A glutamate projecting from a helix, just ahead of a greasy patch of phenylalanine, proline and leucine, was the most distinctive residue of this site. The target was a bacterial addiction module antidote protein of the HigA family, and the binder was a nanobody, numbered sequentially along its chain. All structures and binding effects here were computed and would need confirming by experiment.

Target sequence: MSNQLLYNPHAGEILKEEFLRPLDMSQNALAKAIDVPPNRIHAIIRGIRRVTANTDLRLCKFFSLSNGYFLRLQIDHEIMETNKQIKTELQHIKVYNRSMHIAVA

Starting nanobody: QVQLVESGGGSVQAGGSLRLSCAASGSIEYIEAMGWFRQAPGKEREGVAALRRPLLRTYYADSVKGRFTVSLDNAKNTVYLQMNSLKPEDTALYYCAARLKYRRELLVPELYDYWGQGTQVTVSA

Structure prediction before any mutation:
């Protein structure tokens, strides 16, 4: 598999690389602009703090994005990472057979 | 759901120019990236140029850098490909594509979910 298909940035990395770096904006300047403590932004970018709905709404207002933008990036990241970790376990889960269930009932 | 409609293809002599358009409709507010891809007969589809929203950063295949320009008109939800200094090897069916999920790479066809039907570009010697 190619390296670009395996790479899975978390929402904080995307915030840094796709927003702050191109705009030449510091993490502290962002925190001030959206009225949050600077250490919240620092922790999100390092990937040790999750994006909450509160933070997502503030970021989306500031960057003029649809609400949930960073939450969706976070969800996609977590699903991809978890899928790699539990792929074998998922293979043992049988799909619910709605047709068989309806026929028996 | 995103619908993509290309236009602007045609025939041109080498050294000429064409501008392709791709109008997007549907769930366009969630588009993360849009790009142009091309496929010559007997070859695999390849990335040509793309841009990433919202900052509209652009990426180009080496073979078209300096000759092609991708741009977006947000008001019309239309992405353009301005193709200058066209060469016979640019002859291909050109596709517009869009995706909703962030990926690092912008010119990999397998990372795009929505495709137009394509518009033919033919460059004669």
């Amino acid at each position: 598999m190619s390296n670009q298909l395996l790479y899975n940035p978390h929402a904080g990395e995307i915030l840094k690389e796709e927003f702050l770096r191109p705009l030449d904006m510091s993490q502290n300047a962002l925190a001030k602009a959206i009225d949050v403590p600077p250490n919240r932004i620092h922790a999100i970018i390092r990937g040790i703090r999750r994006v909450t709905a509160n933070t997502d709404l503030r970021l989306c207002k500031f960057f003029s994005l649809s609400n949930g933008y960073f939450l969706r990036l976070q969800i996609d990241h977590e699903i991809m990472e978890t899928n790699k970790q539990i792929k074998t376990e998922l293979q043992h889960i049988k799909v619910y057979n709605r047709s068989m269930h309806i026929a028996v009932a | 759901q995103v619908q993509l409609v290309e236009s602007g293809g045609g025939s041109v002599q080498a050294g000429g120019s064409l501008r392709l358009s791709c109008a997007a409709s549907g769930s366009i507010e969630y588009i993360e990236a849009m790009g142009w891809f091309r496929q010559a007969p007997g070859k695999e589809r390849e990335g040509v140029a793309a841009l990433r929203r919202p900052l509209l950063r652009t990426y180009y295949a080496d073979s078209v850098k300096g000759r092609f320009t991708v741009s977006l008109d947000n008001a019309k939800n239309t992405v353009y490909l301005q193709m200058n200094s066209l060469k016979p090897e640019d002859t291909a069916l050109y596709y517009c594509a869009a995706r909703l999920k962030y990926r690092r790479e912008l010119l990999v066809p397998e990372l795009y979910d929505y495709w137009g039907q394509g518009t033919q570009v033919t460059v004669s010697a």

That glutamate, target E18, began in salt bridges with R52 and R57 of the binder's CDR2 and in a hydrogen bond with Y102 of CDR3. The binder's P54 and L55 covered the greasy patch, while its Y30, in CDR1, rested on target R72. This nanobody was the first working design, and every replacement below was made in the binder.

Round 1, E29->Y/R57->H/Y102->K, was predicted to weaken binding greatly, and no reliable pose emerged. Y102 had lain against target P9 and I14 while hydrogen-bonding to E18. Lysine could offer that acid a charge but had no ring for the nonpolar neighbors, and histidine was a shorter, mostly uncharged substitute for R57.

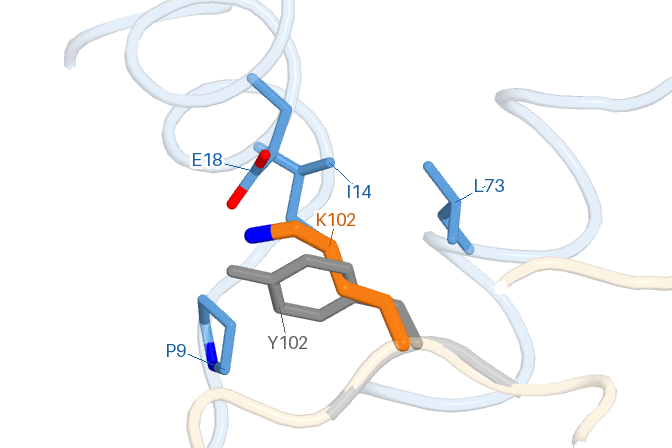
Y102->K overlaid on the earlier pose near target P9, I14 and E18, with the old side chain gray, the new one orange and target residues blue. Only one of the repeated predictions is pictured each time, with dashes for its possible hydrogen bonds; the text goes by what most predictions agree on, which may be fewer bonds.

In round 2, Y30->I/L55->F/K101->Y gave a much poorer predicted binder with no dependable placement. The replacements removed the ring against target R72, enlarged the side chain on target P22 and L23, and took away the charge paired with target D76. Any of these could have contributed.

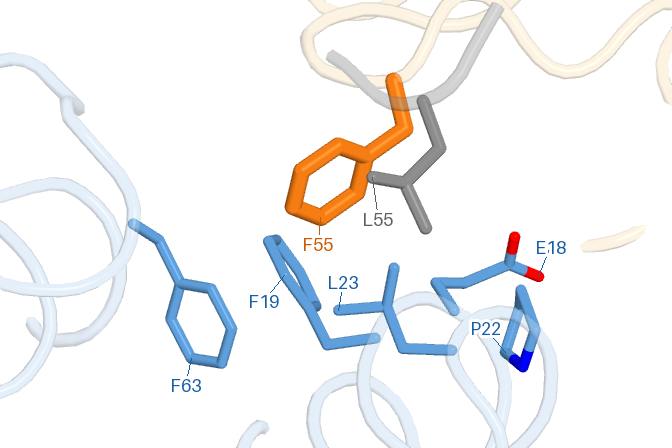
L55->F beside target F19, P22 and L23.

With R53->K/K101->R/E105->N in round 3, predicted affinity was higher, and this became the working design. R101 still lay against target D76, though without the lysine's salt bridge. K53 lost a faint contact with target Y69, against which the binder's P54 now settled, and N105 grazed target Q4. Shedding a negative charge near an acidic site may have helped, but no replacement could be credited alone.

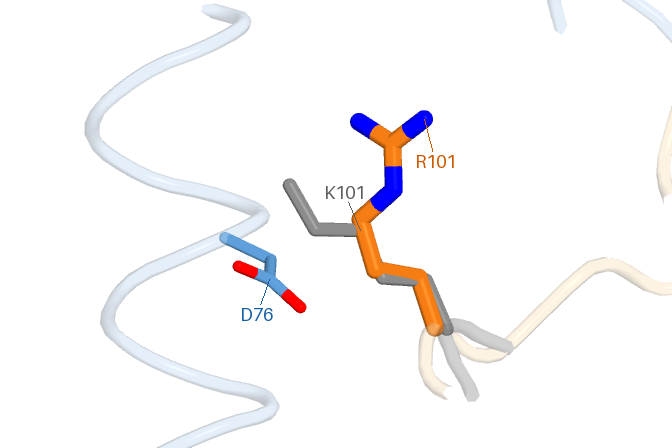
K101->R next to target D76.

Round 4 brought L55->Q/R104->S/L111->I, predicted to be strongly deleterious. The complex could not be modelled with confidence. L55 had covered target F19, P22 and L23, a surface ill suited to a polar amide, and serine probably lacked the reach of R104 across target Y7.

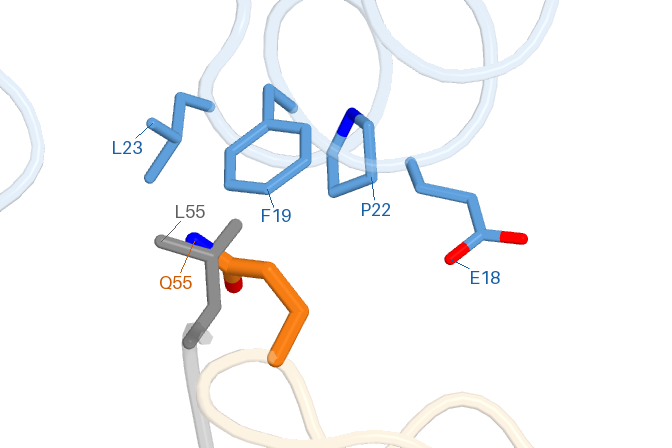
L55->Q near target F19, P22 and L23.

Predicted affinity was also far lower for P54->V/Y59->D/Y102->L in round 5, again without a trustworthy pose. P54 had nestled among target F19, L65 and Y69, and valine may have changed the loop's shape. D59 put an acid near target E18, while L102 had no hydroxyl to offer it.

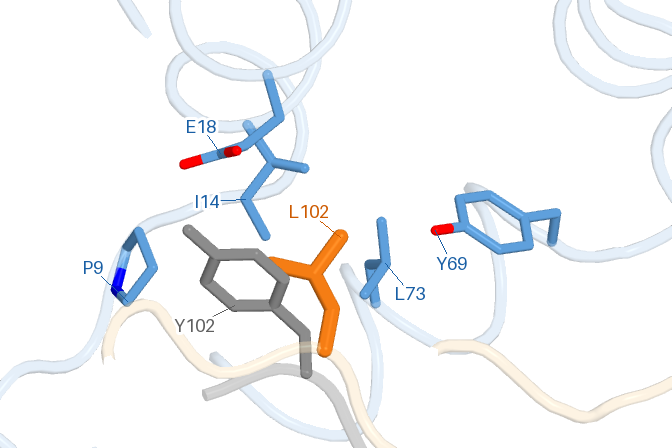
Y102->L among target P9, I14 and E18.

R52->K/L55->K/L111->R, in round 6, was predicted to weaken binding severely and left the pose unresolved. K55 brought a charge to the nonpolar patch on the target. K52 kept the charge that had paired with target E18, but gave up arginine's broad, flat end group.

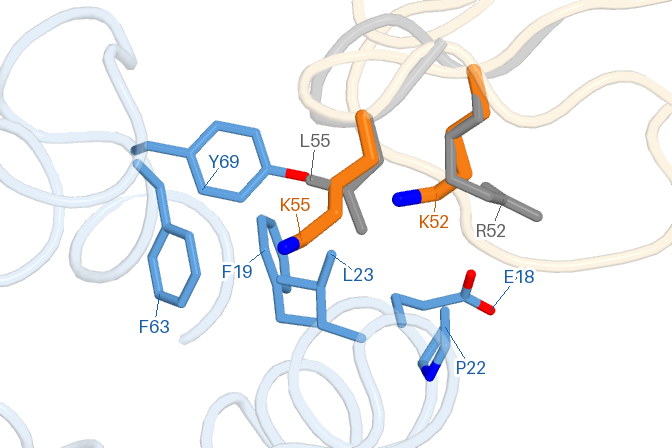
L55->K and R52->K overlaid on the earlier pose near target E18, F19, P22 and L23.

Round 7, L56->Q/R99->T/L111->N, produced a far better predicted binder and was adopted as the working design. Positions 56 and 99 had no lasting target contact before or after, and N111 gave up the leucine's contact with target L5. The gain appeared in CDR1, where the binder's E32 now lay against target Y69 and hydrogen-bonded to it. The loops may have settled differently, although the contacts did not show how.

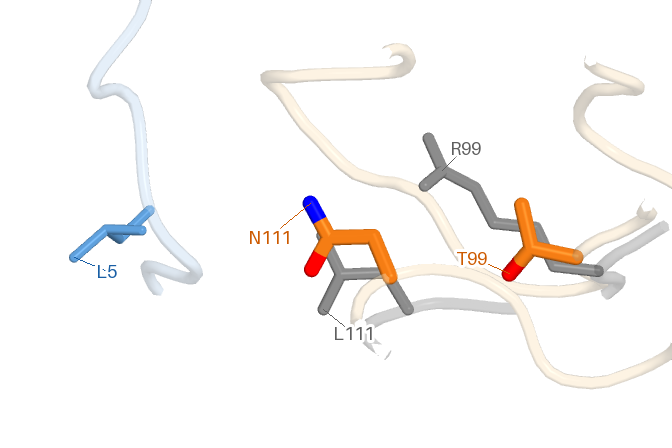
L111->N and R99->T, with target L5.

In round 8, R52->K/P54->A/R104->K was predicted to be highly deleterious. K52 preserved the salt bridge to target E18 but no longer packed against it. A54 touched target F19 while losing L65 and Y69, and K104 stayed on target Y7 without the hydrogen bond. Keeping the charges was evidently not enough when the close fit was lost.

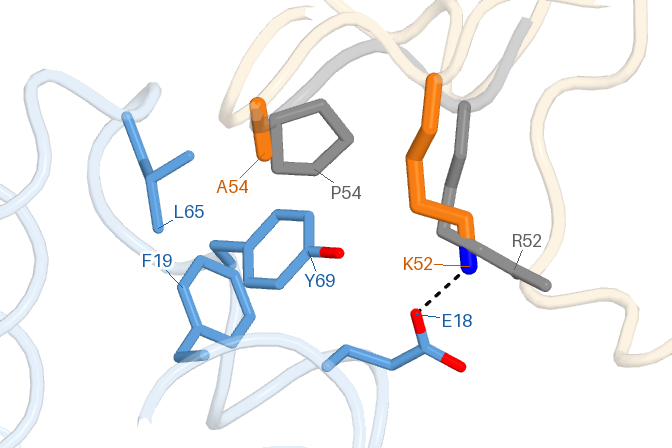
P54->A and R52->K beside target E18, F19, L65 and Y69.

Y30->F/R57->M/R101->K was predicted to be roughly neutral in round 9 and was not carried forward. F30 lay on target R72 as the tyrosine had, suggesting that the hydroxyl was dispensable. M57 kept the contact with target P22 but lost the salt bridge to E18, while K101 restored one to target D76. That loss and gain may have offset each other.

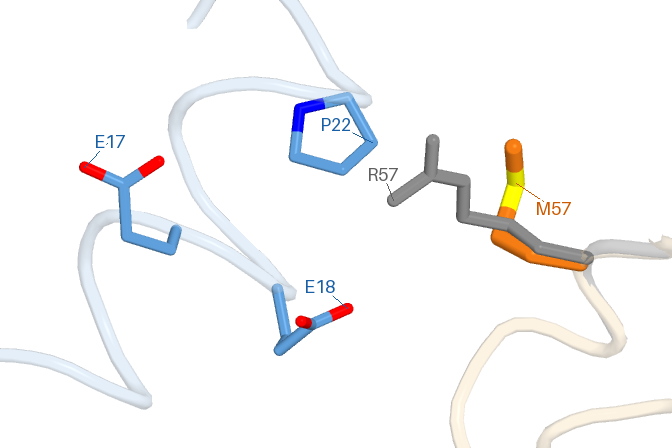
R57->M near target E17, E18 and P22.

Round 10 combined Y30->A/R52->T/Y102->F, and predicted affinity fell steeply. No convincing pose remained. Threonine lacked the charge of R52 and phenylalanine the hydroxyl of Y102, so target E18 was deprived on both sides, while A30 offered little surface to target R72.

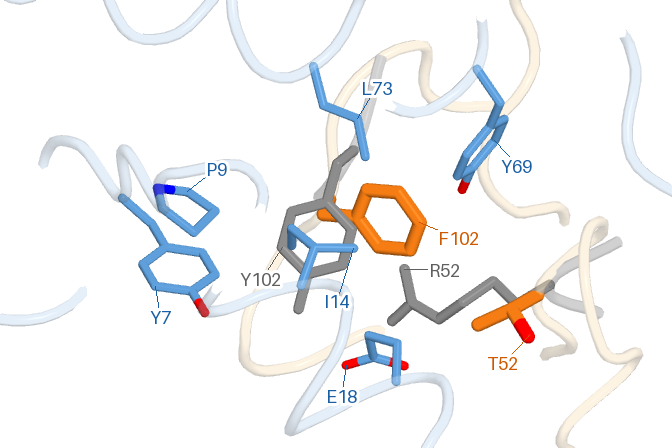
Y102->F and R52->T around target Y7, P9, I14 and E18.

For L55->F/Y102->F/N105->H in round 11, predicted binding was much weaker. F102 still rested on target P9, I14 and E18 but lost the hydrogen bond and the contact with Y7, and the binder's R52 stopped packing against E18. F55 traded target P22 for F63, and H105 only brushed target Q4. The missing hydroxyl was a plausible cause, though the bulkier F55 may have shared the cost.

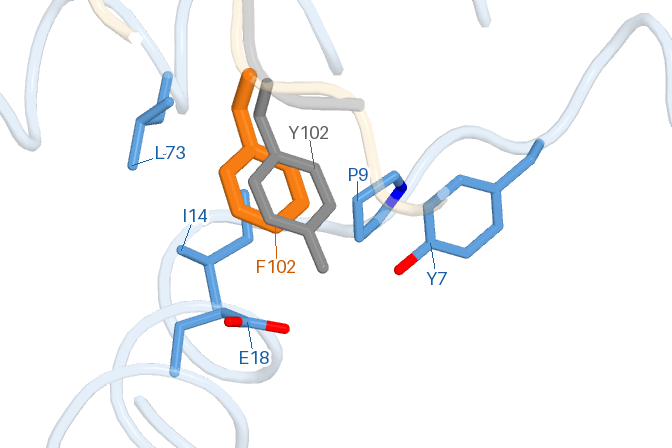
Y102->F among target Y7, P9, I14 and E18.

Round 12, Y30->G/L55->Y/N105->F, yielded a far poorer predicted binder. G30 let go of target R72, whereas F105 stayed on target Q4. Y55 hydrogen-bonded to target E18 and reached L65 but left P22 and L23, and the binder's P54 came off target F19 and L65. The larger ring seemed to crowd out its neighbor, and even a further hydrogen bond from the binder's R57 to the E18 backbone did not compensate.

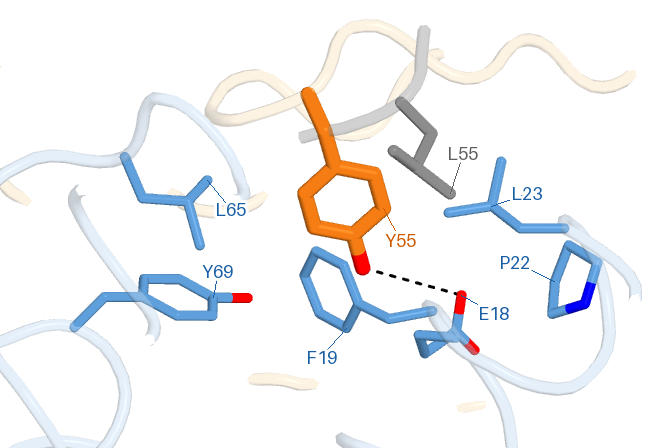
L55->Y beside target E18, F19, P22, L23 and L65.

In round 13, E32->Q/R104->P/N105->G was predicted to weaken binding sharply. Q32 preserved the glutamate's interactions with target Y69, which pointed to CDR3 as the likelier cause. P104 touched target Y7 without hydrogen-bonding to it, and G105 lost target Q4. Adjacent proline and glycine could also have altered the loop's backbone.

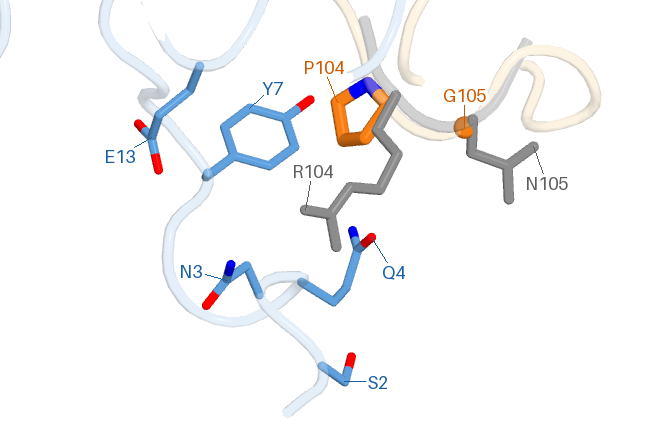
R104->P and N105->G near target Q4, Y7 and E13.

Predicted affinity was lower with E29->Q/R57->D/N105->S in round 14. Q29 made a backbone hydrogen bond with target S66, and S105 scarcely reached target Q4. D57 lost target P22 and set a negative charge beside E18 where a salt bridge had been. Since uncharged methionine had been tolerated there in round 9, repulsion and lost packing were reasonable explanations.

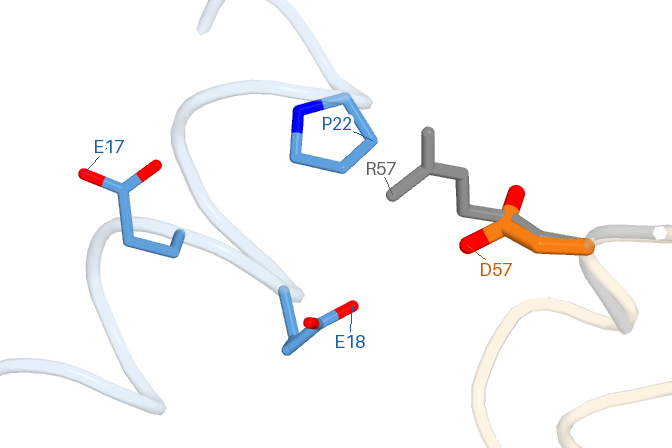
R57->D near target E17, E18 and P22.

E29->S/Y102->L/R104->G, in round 15, was predicted to be very deleterious and could not be placed reliably. Y102 and R104 had both lain against target Y7. Leucine and glycine would have uncovered much of that surface and removed the hydrogen bonds to target E18 and Y7.

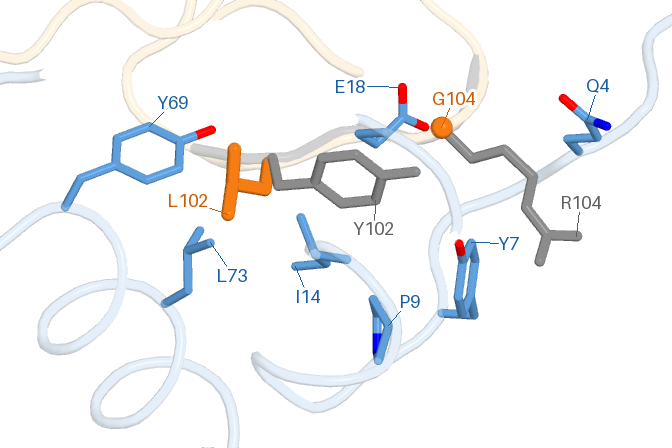
Y102->L and R104->G overlaid on the earlier pose near target Y7, P9, I14 and E18.

Round 16 made P54->L/Y102->D/N105->I, a much poorer predicted binder whose pose was again uncertain. Aspartate at 102 would have faced the like charge of target E18 and covered little of P9 and I14. L54 also put a larger, more flexible side chain in the proline's niche.

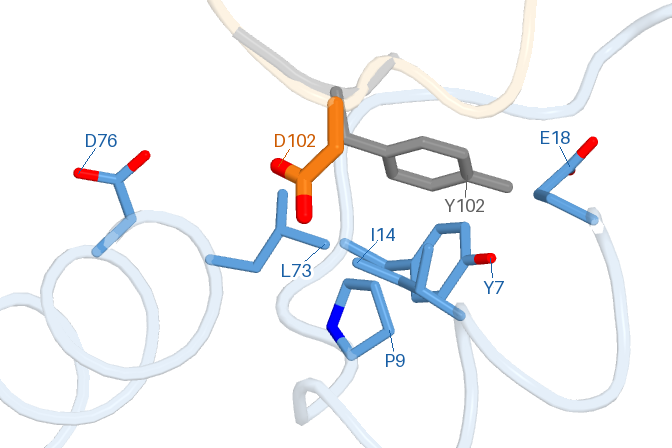
Y102->D overlaid on the earlier pose near target P9, I14 and E18.

With Y30->E/Y102->V/R104->N in round 17, predicted affinity dropped heavily, and the nanobody shifted. V102 moved to target Y69 and L73, and N104 hydrogen-bonded to target N8 and the backbone of P9. E30 made no lasting contact, though the binder's E32 paired with target R72 and gave up its hydrogen bond to Y69. The binder's R57 also lost its salt bridge to E18. The new polar contacts apparently could not replace the original anchoring.

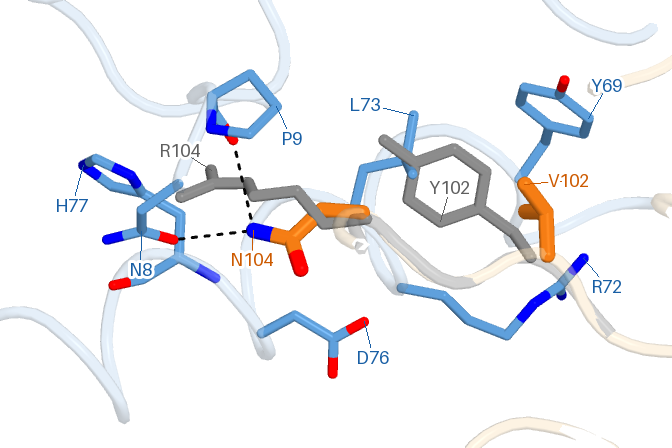
R104->N and Y102->V near target N8, P9, Y69 and L73, with the old binder overlaid on the new pose.

Round 18, E29->Q/P54->Y/R103->I, was predicted to weaken binding greatly, with no credible pose. R103 had held no lasting target contact, and Q29 had been able to reach target S66 in round 14. Suspicion therefore fell on Y54, probably too large for the space among target F19, L65 and Y69.

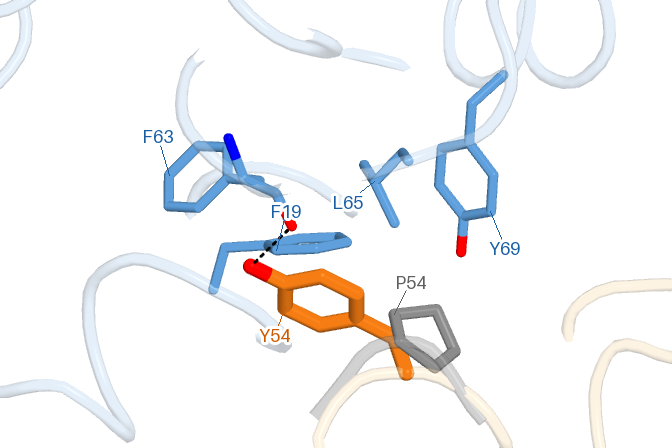
P54->Y among target F19, L65 and Y69.

In round 19, E29->N/Y30->Q/P54->I gave far lower predicted affinity. N29 and Q30 released target S66 and R72. I54 kept target F19 and Y69 but lost L65, while the binder's L55 came off F19 and its E32 no longer packed against Y69. Nonpolar character alone did not seem to reproduce the proline's fit.

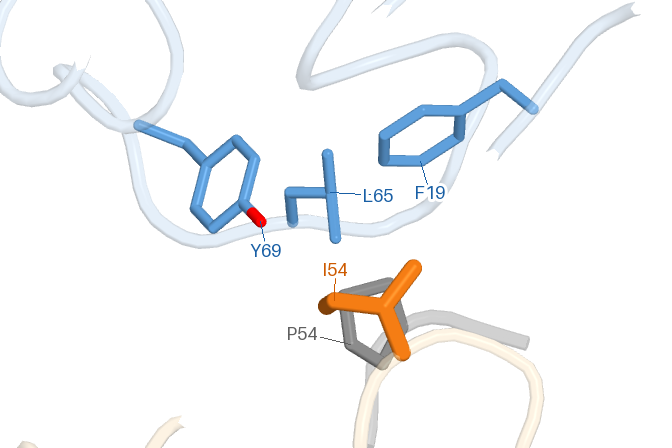
P54->I beside target F19, L65 and Y69.

The best design overall was the working design from round 7. It carried R53->K/L56->Q/R99->T/K101->R/E105->N/L111->N and was a far better predicted binder than the start, with a moderately confident modelled interface.

Final nanobody: QVQLVESGGGSVQAGGSLRLSCAASGSIEYIEAMGWFRQAPGKEREGVAALRKPLQRTYYADSVKGRFTVSLDNAKNTVYLQMNSLKPEDTALYYCAATLRYRRNLLVPENYDYWGQGTQVTVSA

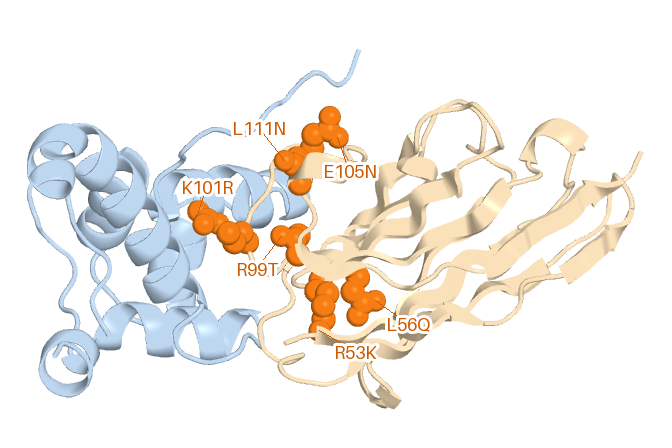
The whole final complex, with the target pale blue, the binder pale orange and side chains that differ from the start as orange spheres.

Because replacements always came in groups, the preference at each position remained an inference. The predictions favored surrounding target E18 with binder R52 and Y102, the tyrosine supplying both a hydroxyl for the acid and a ring for target Y7, P9 and I14. Binder position 57 suited arginine or methionine, long enough to reach target P22. On the greasy patch, the predictions favored compact P54 against target F19, L65 and Y69, with aliphatic L55 over F19, P22 and L23. At the margins they favored an aromatic ring at binder position 30 for target R72, a hydrogen-bonding side chain at 32 for Y69, and arginine at 104 for Y7. They disfavored acids near target E18, bulky or polar replacements on the greasy patch, and any tested substitute for the binder's R52, Y102 or R104. The predicted gains came from changes around this core that left its residues intact.